# Nanobody variants against a bacterial peptidase M14 domain-containing protein

The target was a peptidase M14 domain-containing protein from bacteria.

Target sequence: MLKSSFSAALLSLGLTLAQPAAAQNSYFFPAAQASTFDSKIPTPEQFLGYAIGTHYTRTDQIVAYLRELDRVSDRVSLRTIGTTFEERPQVVATITAPQNQQNLAGLQQARRALVDPAQPAPDYRKLPVVVSLNFGVHGNESSSSEAALLLAYYLTASTSPETQQWLEQSVITIDPLENPDGRDRASHWFD

Starting nanobody, numbered sequentially along the chain: QVQLVESGGGLVQAGGSLRLSCAASGSISGVLQIGWYRQAPGKQREVVATSLDDGSINYADSVKGRFTISRDNDKNTVDLQMNNLKPEDTADYYCRAKIQEEDGQTILYWGQGTQVTVSS

The two are predicted to dock like this:
Amino acid sequence: MLKSSFSAALLSLGLTLAQPAAAQNSYFFPAAQASTFDSKIPTPEQFLGYAIGTHYTRTDQIVAYLRELDRVSDRVSLRTIGTTFEERPQVVATITAPQNQQNLAGLQQARRALVDPAQPAPDYRKLPVVVSLNFGVHGNESSSSEAALLLAYYLTASTSPETQQWLEQSVITIDPLENPDGRDRASHWFD
Amino acid sequence: QVQLVESGGGLVQAGGSLRLSCAASGSISGVLQIGWYRQAPGKQREVVATSLDDGSINYADSVKGRFTISRDNDKNTVDLQMNNLKPEDTADYYCRAKIQEEDGQTILYWGQGTQVTVSS
Repeated sequence: MLKSSFSAALLSLGLTLAQPAAAQNSYFFPAAQASTFDSKIPTPEQFLGYAIGTHYTRTDQIVAYLRELDRVSDRVSLRTIGTTFEERPQVVATITAPQNQQNLAGLQQARRALVDPAQPAPDYRKLPVVVSLNFGVHGNESSSSEAALLLAYYLTASTSPETQQWLEQSVITIDPLENPDGRDRASHWFD
Repeated sequence: QVQLVESGGGLVQAGGSLRLSCAASGSISGVLQIGWYRQAPGKQREVVATSLDDGSINYADSVKGRFTISRDNDKNTVDLQMNNLKPEDTADYYCRAKIQEEDGQTILYWGQGTQVTVSS
């Protein structure tokens, strides 16, 4: 009697497993593009355990996802820009080609030389473009933080030649927390 | 602070083997990734093999089945066994370690490189 009831409960629990990764991406990344993603990079849904937009995603979960992208990818690095009122680190993700990750300090130096009249001008056309993206993530702006996660995933996981070329030519910074002071901190990249 | 020193490079005939070693000094606890990169003259630096902190290993498609990465935590080394070498494997080989600090900041450490030349 009791064994049959437990067996049925265990079977129904096993049927609530998460959807396949390809189905999780189809809303935001068309199915033709799904086969061009690195399977070693977790989607936001795989990491969070729920589909983007179905739950409120907390600030610590957003930062944790960026830390996971940093852990598994050579396209990602994190830079600390301060601490919150609760003394948690505020981080910015830098997403770019691995060659640019290796040479971030050199790229910063070359950019400083462009504005210093005492320095020989480097060929600015060969320097990667820096793109700084700021997102709001306080409780009433969850859609912006979802966009930050999806963009970070796309840039990190896409294997398409177009994305690879773009990352070779661009250094993209993502501040997942919209912060009035965040622009000044991100601009220190060029100081 | 971490310092990485590569060794084992040299000249080898096509079809031959080499074993590269990367010795780490300093604290290597908390390393997220450690692996080998290479750069041929005039080319961009590319990943060859990486070992993550959970034990998973990734190889570039061009080296799968020929190269094997191994990590020895007791010796603080990461080795790259390179078999069936081809002229296109000619490059400077670099060891890289990635550490995520407590504040969440990423620190990358690179070795100075070791030259591998594969002659036909």

All structures and binding effects described here were predicted by computation, and none was measured in a laboratory.

## N58R

N58R, in the binder's CDR2, was predicted to be advantageous. The asparagine had rested against K40 in a target loop. Arginine kept that contact and also formed a salt bridge with target D38. Although this placed a positive charge near K40, the new ion pair apparently outweighed any repulsion. The variant became the incumbent, the best design so far and the parent of the next variant.

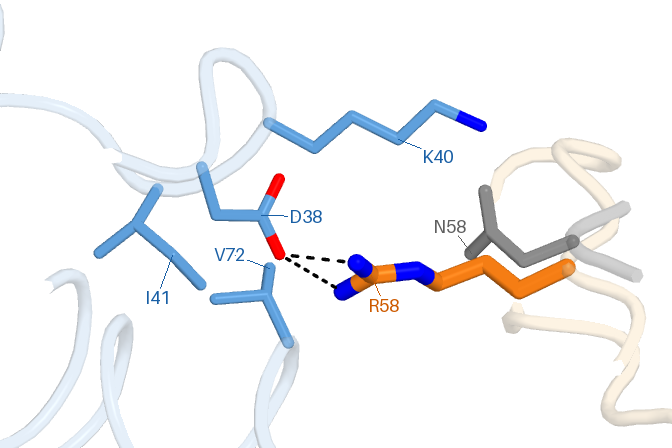
N58R beside target D38, K40, I41 and V72, with the old side chain in gray, the new one in orange and target residues in blue. Each close-up shows one of several predicted models, with close polar atoms joined by dashes; the description keeps to bonds found in a majority of the models.

## Q33Y/D54N/G104D/L108Q

The combination Q33Y/D54N/G104D/L108Q made predicted binding much weaker, and the incumbent stayed. Binder Q33 in CDR1 had hydrogen-bonded to the backbone of target R71, while D54 in CDR2 had formed a salt bridge with its side chain. G104 and L108 in CDR3 had only grazed the target. The variant could not be placed reliably, so its contacts were unknown. Disturbing both partners of R71 was a plausible cause, but no single mutation could be blamed.

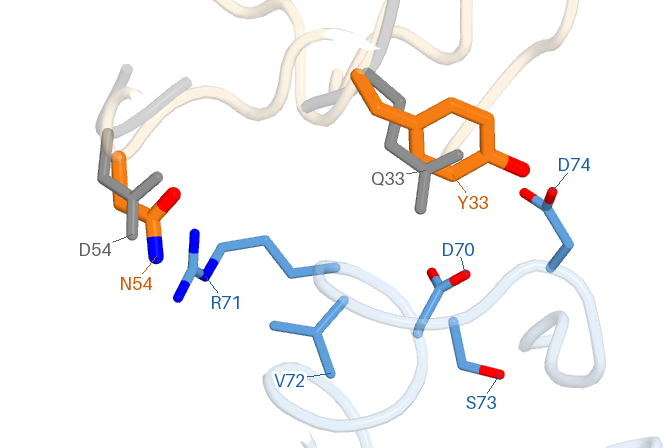
Q33Y and D54N near target D70, R71, V72, S73 and D74, with the variant laid onto the incumbent's pose.

## L52V

Predicted affinity fell sharply with L52V in CDR2, which was discarded. The binder's leucine had made a nonpolar contact with V72 on a target helix, and the valine variant had no dependable binding pose. Valine is also hydrophobic, but it is shorter and branches nearer the backbone, so it may have filled this space less well.

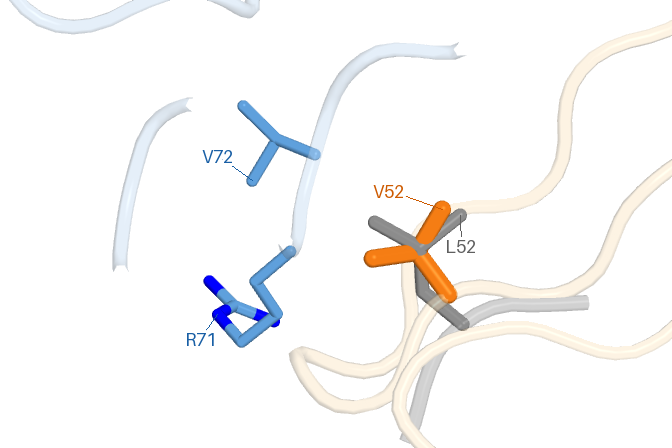
L52V near target R71 and V72, with the variant superposed on the incumbent's pose.

## D53Q

For D53Q, also in CDR2, the predicted effect was negative, and the incumbent was retained. The binder's aspartate had lain against target R71 and formed a salt bridge with it, whereas glutamine barely reached the arginine. A neutral amide can accept hydrogen bonds but cannot supply a countercharge. The result suggested that D53 contributed even with the acidic D54 next to it.

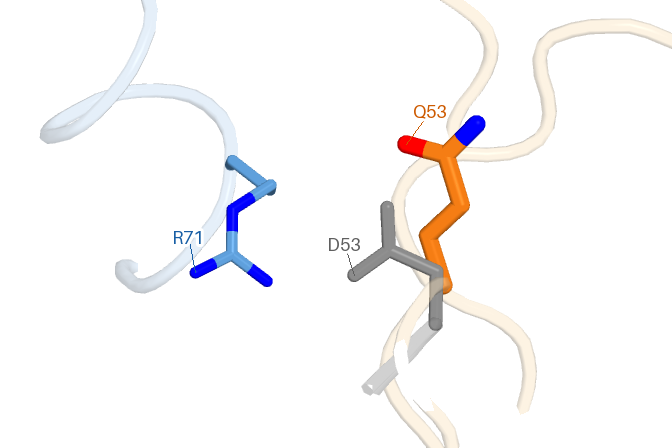
D53Q beside target R71.

## K98R

K98R, in CDR3, was predicted to be severely damaging and was not kept. The binder's lysine had formed a salt bridge with target D70 and hydrogen bonds to the backbone of target D70, S73 and V76, where a helix gives way to a loop and strand. With arginine, no trustworthy pose emerged. Charge alone was evidently insufficient: the compact ammonium group of lysine can sit among converging carbonyl oxygens, an arrangement that a broad, flat guanidinium group probably could not match.

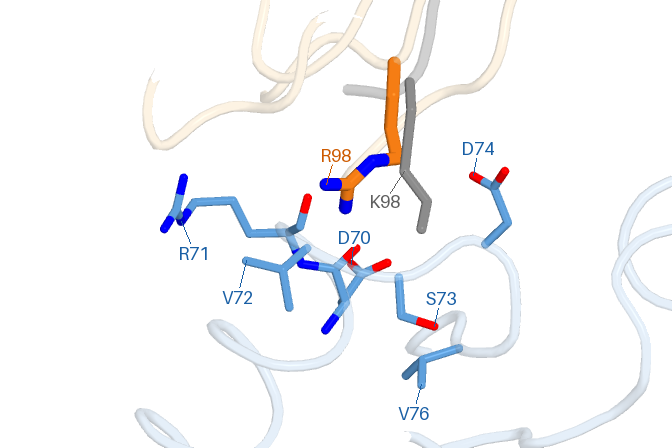
K98R near target D70, R71, V72, S73, D74 and V76, with the variant laid onto the incumbent's pose.

## K98L

With K98L, predicted binding was far weaker than the incumbent's, and lysine again stayed. The variant's placement on the target was uncertain. Leucine offered a hydrocarbon surface, but it could neither pair with target D70 nor donate side-chain hydrogen bonds to the surrounding backbone. It would presumably have left those oxygens without a polar partner.

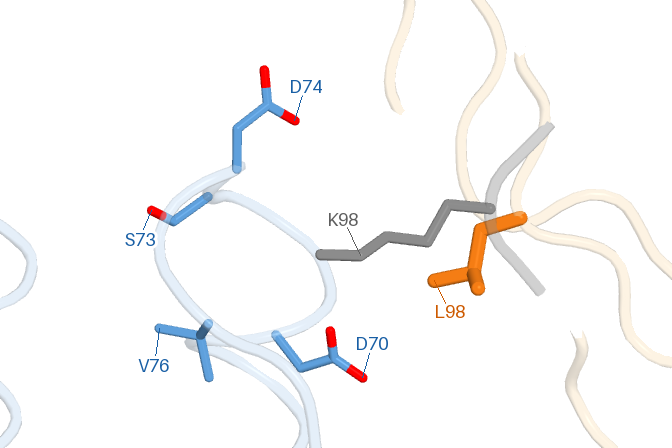
K98L near target D70, S73, D74 and V76, with the variant overlaid on the incumbent's pose.

## Q105S

Q105S in CDR3 gave higher predicted affinity. The glutamine had only brushed L78 and T80 on a target strand, whereas serine hydrogen-bonded to the backbone of T80. Binder G104 also gained a backbone hydrogen bond to target R67, although binder T106 lost its contact with target S77. A short polar side chain probably suited this close approach better than a long, flexible one. The variant, carrying N58R/Q105S, became the incumbent.

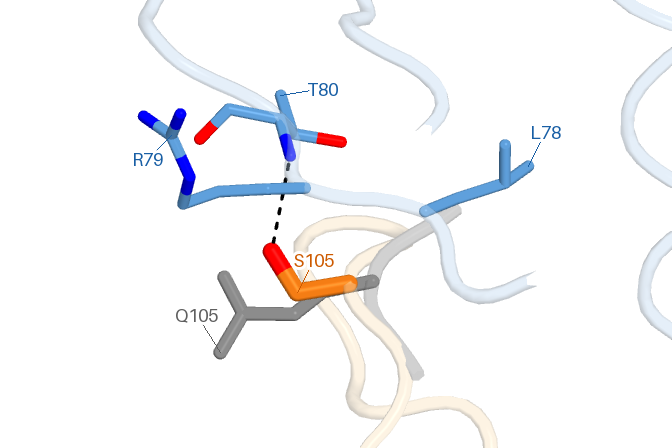
Q105S alongside target L78, R79 and T80.

## R58P

The predicted effect of R58P in CDR2 was strongly negative, so arginine was kept. The salt bridge to target D38 and the contact with target K40 both disappeared, and proline made no lasting contact in their place. A new backbone hydrogen bond from binder S105 to target T80 did not compensate. Besides lacking charge and reach, proline may have strained the binder's backbone.

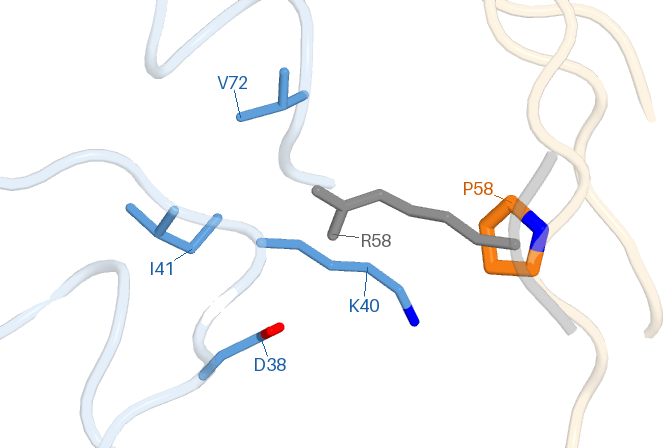
R58P near target D38, K40, I41 and V72.

## L52F/R58F/T106Y/L108F

Introducing L52F/R58F/T106Y/L108F lowered predicted affinity greatly and left the incumbent in place. In CDR2, L52 had touched target V72 and R58 had paired with target D38. In CDR3, T106 had hydrogen-bonded to target D70 and the backbone of target L78, and L108 had rested against target Q102. No credible pose was obtained with the aromatic replacements. Crowding and lost polar bonds were both possible explanations, and the individual effects could not be separated.

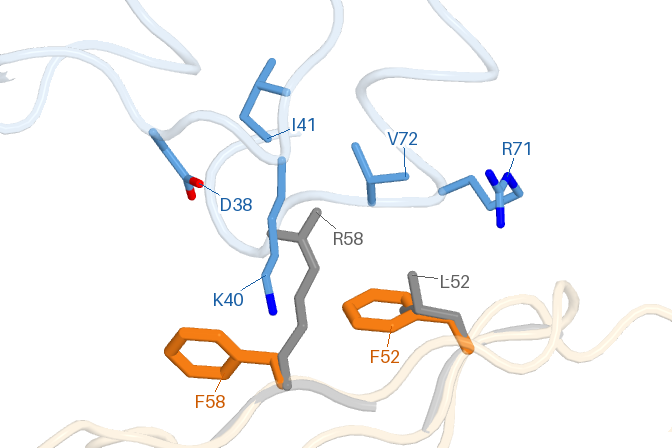
R58F and L52F near target D38, K40, I41, R71 and V72, with the variant laid onto the incumbent's pose.

## Q100L

Q100L in CDR3 was predicted to be tolerated, with essentially no change in binding. Binder Q100 had hydrogen-bonded to target R67 and D70 in the starting design, but in the incumbent it only skimmed R67. Leucine did the same, so there was apparently little to lose by removing the amide. With no gain either, the mutation was not adopted.

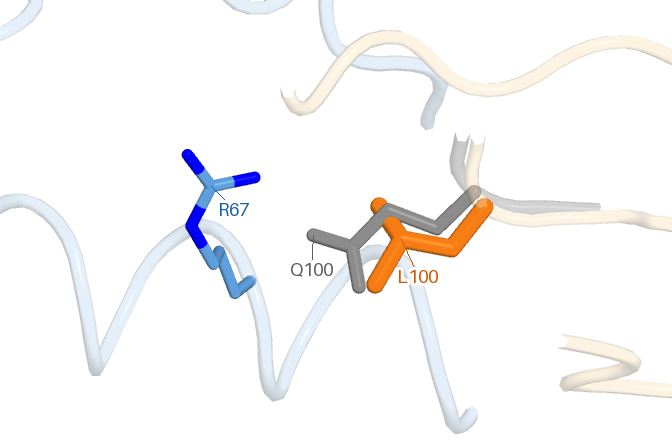
Q100L near target R67.

## K98Q

Predicted binding was much weaker with K98Q, and the variant was rejected. The lysine's bonds to target D70, S73 and V76 were lost, and the nanobody took up a different pose, in which glutamine hydrogen-bonded to target Q61 and the backbone of target F47. Together with the arginine and leucine variants, this suggested that the original site needed both the charge and the shape of lysine.

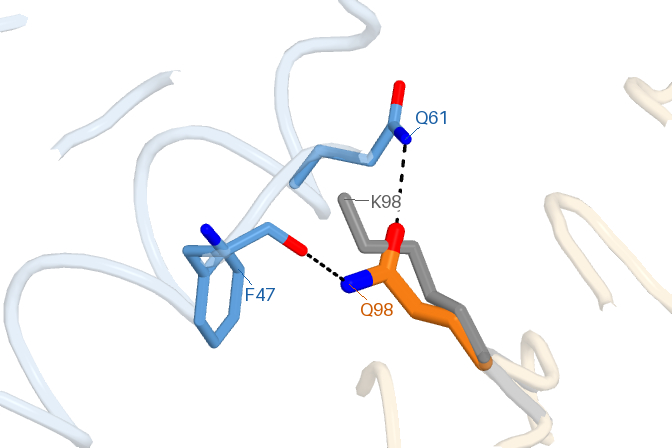
K98Q near target F47 and Q61, with the old binder laid onto the new pose.

## I34V

I34V, in CDR1, left predicted affinity about the same and was not carried forward. Neither side chain made a sustained contact with the target. Elsewhere, binder D103 gained a contact with target T80, and binder Q44 stopped resting against target Q99. Trimming a methyl group outside the interface appeared to matter little.

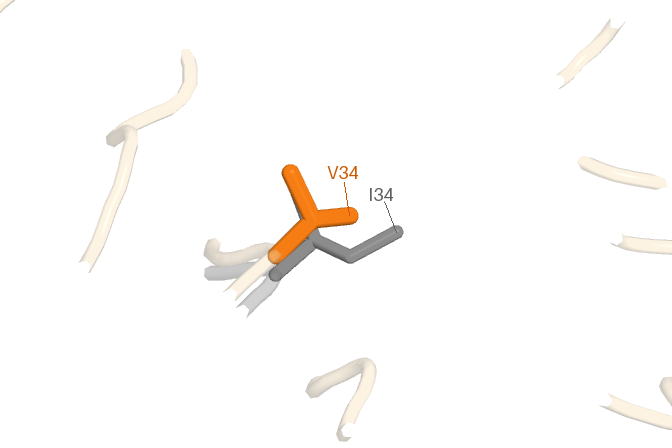
I34V, with no target residue close enough to be drawn.

## L32I/L52V/S105G/L108I

L32I/L52V/S105G/L108I was predicted to be highly damaging, and the incumbent stood. Binder I32 in CDR1 touched target R71 as leucine had, and V52 reached both R71 and V72. Glycine at binder position 105 bonded to target T80 through its backbone, replacing the serine's hydrogen bond, while I108 lost the leucine's contact with target Q102.

Binder Q100 regained hydrogen bonds to target R67, but the Q44 hydrogen bond to target Q99 was lost, as was the packing of binder D53 and R58 against target R71 and K40, respectively. L52V was a suspect because of its earlier result alone, although here valine still touched the target and the other mutations could have contributed.

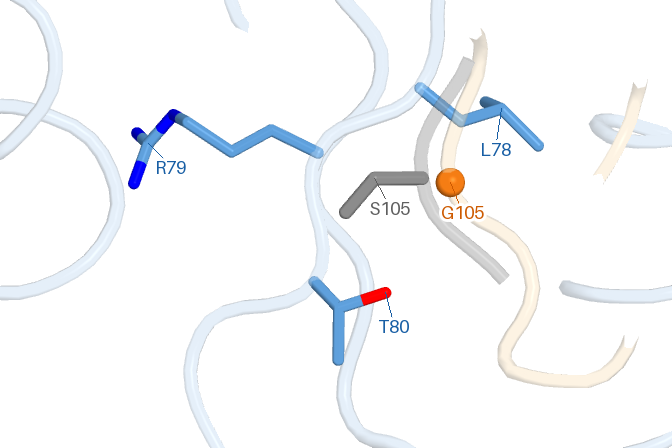
S105G alongside target L78, R79 and T80.

## L32W

The predicted effect of L32W in CDR1 was neutral, so the incumbent was unchanged. Leucine had touched target R71, and the larger indole ring spread across both D70 and R71. Binder T106 recovered its contact with target S77, while binder D53 no longer lay closely against R71. The position evidently had room for an aromatic ring, but added surface alone brought no net benefit.

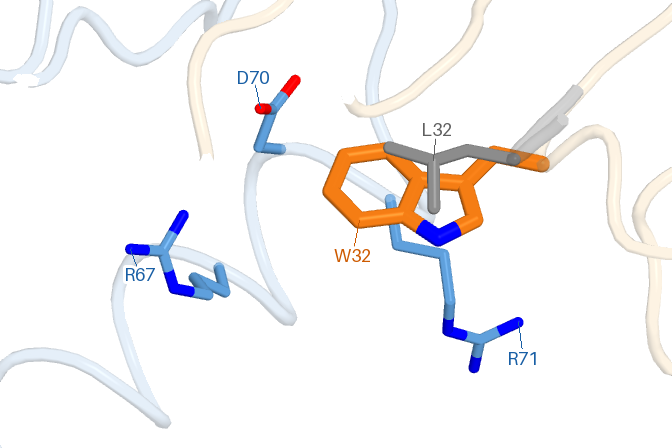
L32W beside target R67, D70 and R71.

## G104D

On its own, G104D in CDR3 gave lower predicted affinity and was set aside. Glycine had hydrogen-bonded through its backbone to target R67. Aspartate replaced this bond with a salt bridge to the same residue, and binder D103 gained a contact with target T80. These contacts did not explain the decline. The loop may have needed glycine's conformational freedom, or a further acid beside D103 may have been unfavorable.

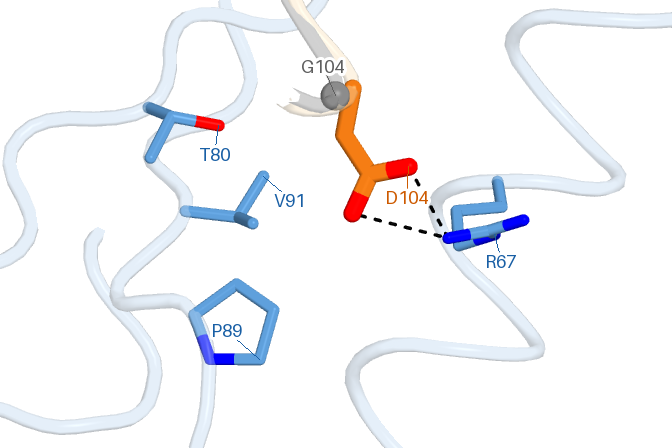
G104D with target R67, T80, P89 and V91.

## L52A

L52A caused a large drop in predicted affinity and was dropped in turn. Alanine removed most of the CDR2 side chain that had met target V72, and the complex could not be modelled with confidence. As with valine, the likely reason was too little nonpolar bulk to fill the space that leucine had occupied.

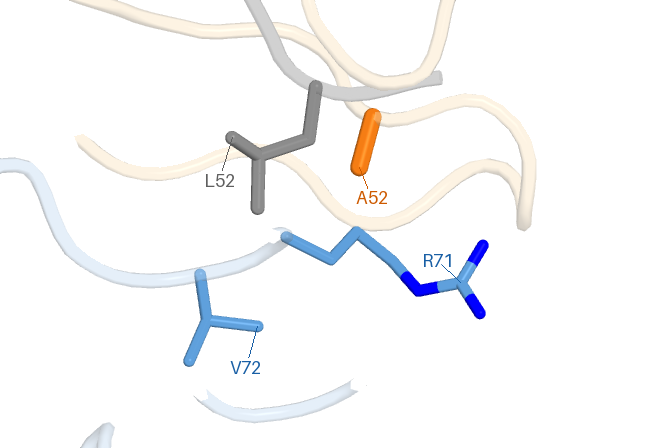
L52A near target R71 and V72, with the variant superposed on the incumbent's pose.

## V31A/L32Y/Q100L/L108N

Predicted binding was stronger with V31A/L32Y/Q100L/L108N, which became the incumbent. In CDR1, position 31 made no steady contact before or after. Y32 kept the leucine's contact with target R71 and also lay against target D70, hydrogen-bonding to it. In CDR3, L100 only grazed target R67 and D70, while N108 gave up the leucine's contact with target Q102 and lightly touched S77 and Q101.

Other contacts shifted too. Binder R96 gained a hydrogen bond to the backbone of target D74, and binder Y37 and R45 settled against target P98 and Q99, respectively. Binder Y37 lost its hydrogen bond to D74, and binder Q44 and D53 lost their packing against target Q99 and R71.

The tyrosine offered an appealing explanation, since it covered the same residues as tryptophan had and added a hydrogen bond. It was never tested alone, however, so the gain belonged to the combination.

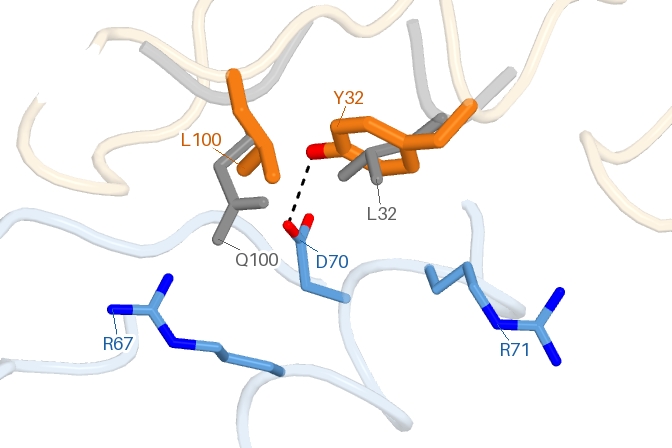
L32Y and Q100L near target R67, D70 and R71.

## The final design

The best design overall carried V31A/L32Y/N58R/Q100L/Q105S/L108N. Its predicted binding was much stronger than that of the starting nanobody, and its interface was modelled with confidence.

Final sequence: QVQLVESGGGLVQAGGSLRLSCAASGSISGAYQIGWYRQAPGKQREVVATSLDDGSIRYADSVKGRFTISRDNDKNTVDLQMNNLKPEDTADYYCRAKILEEDGSTINYWGQGTQVTVSS

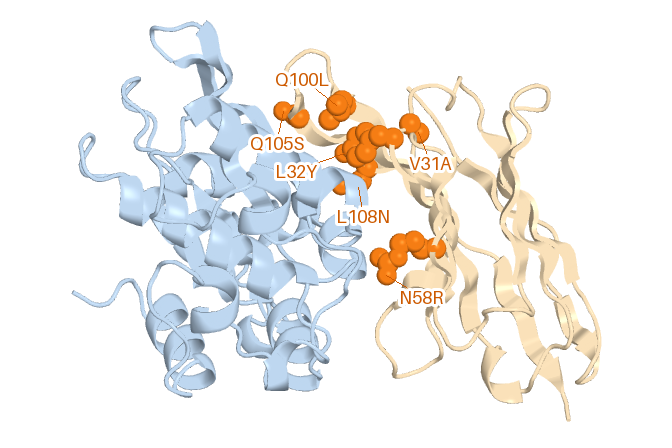
The whole final complex, with the target in pale blue, the binder in pale orange and side chains that differ from the start as orange spheres.

## What the target wants from a binder

The predictions favored a binder centered on the target's helix at D70, R71 and V72 and the loop and strand that follow. Binder position 98 needed lysine, to pair with D70 and bond to the backbone of D70, S73 and V76. Position 52 favored leucine against target V72, and position 53 an acid facing target R71. Binder Q33 and D54 also engaged R71, though neither was tested alone.

Around this core, the predictions favored arginine at binder position 58 to reach target D38, serine at 105 beside target T80, and glycine at 104. Binder T106 linked target D70 and L78, and framework residues met the target's P98, Q99 and Q102, but their separate contributions were not established. Binder position 32 accepted aromatic rings, with tyrosine present in the best combination, and positions 34 and 100 tolerated the replacements tried.

The changes to avoid in the binder, according to the predictions, were replacing K98 even with arginine, shortening L52, neutralizing D53, and placing proline at 58 or aspartate at 104. Neither a larger contact surface nor a new salt bridge was enough by itself to raise predicted affinity.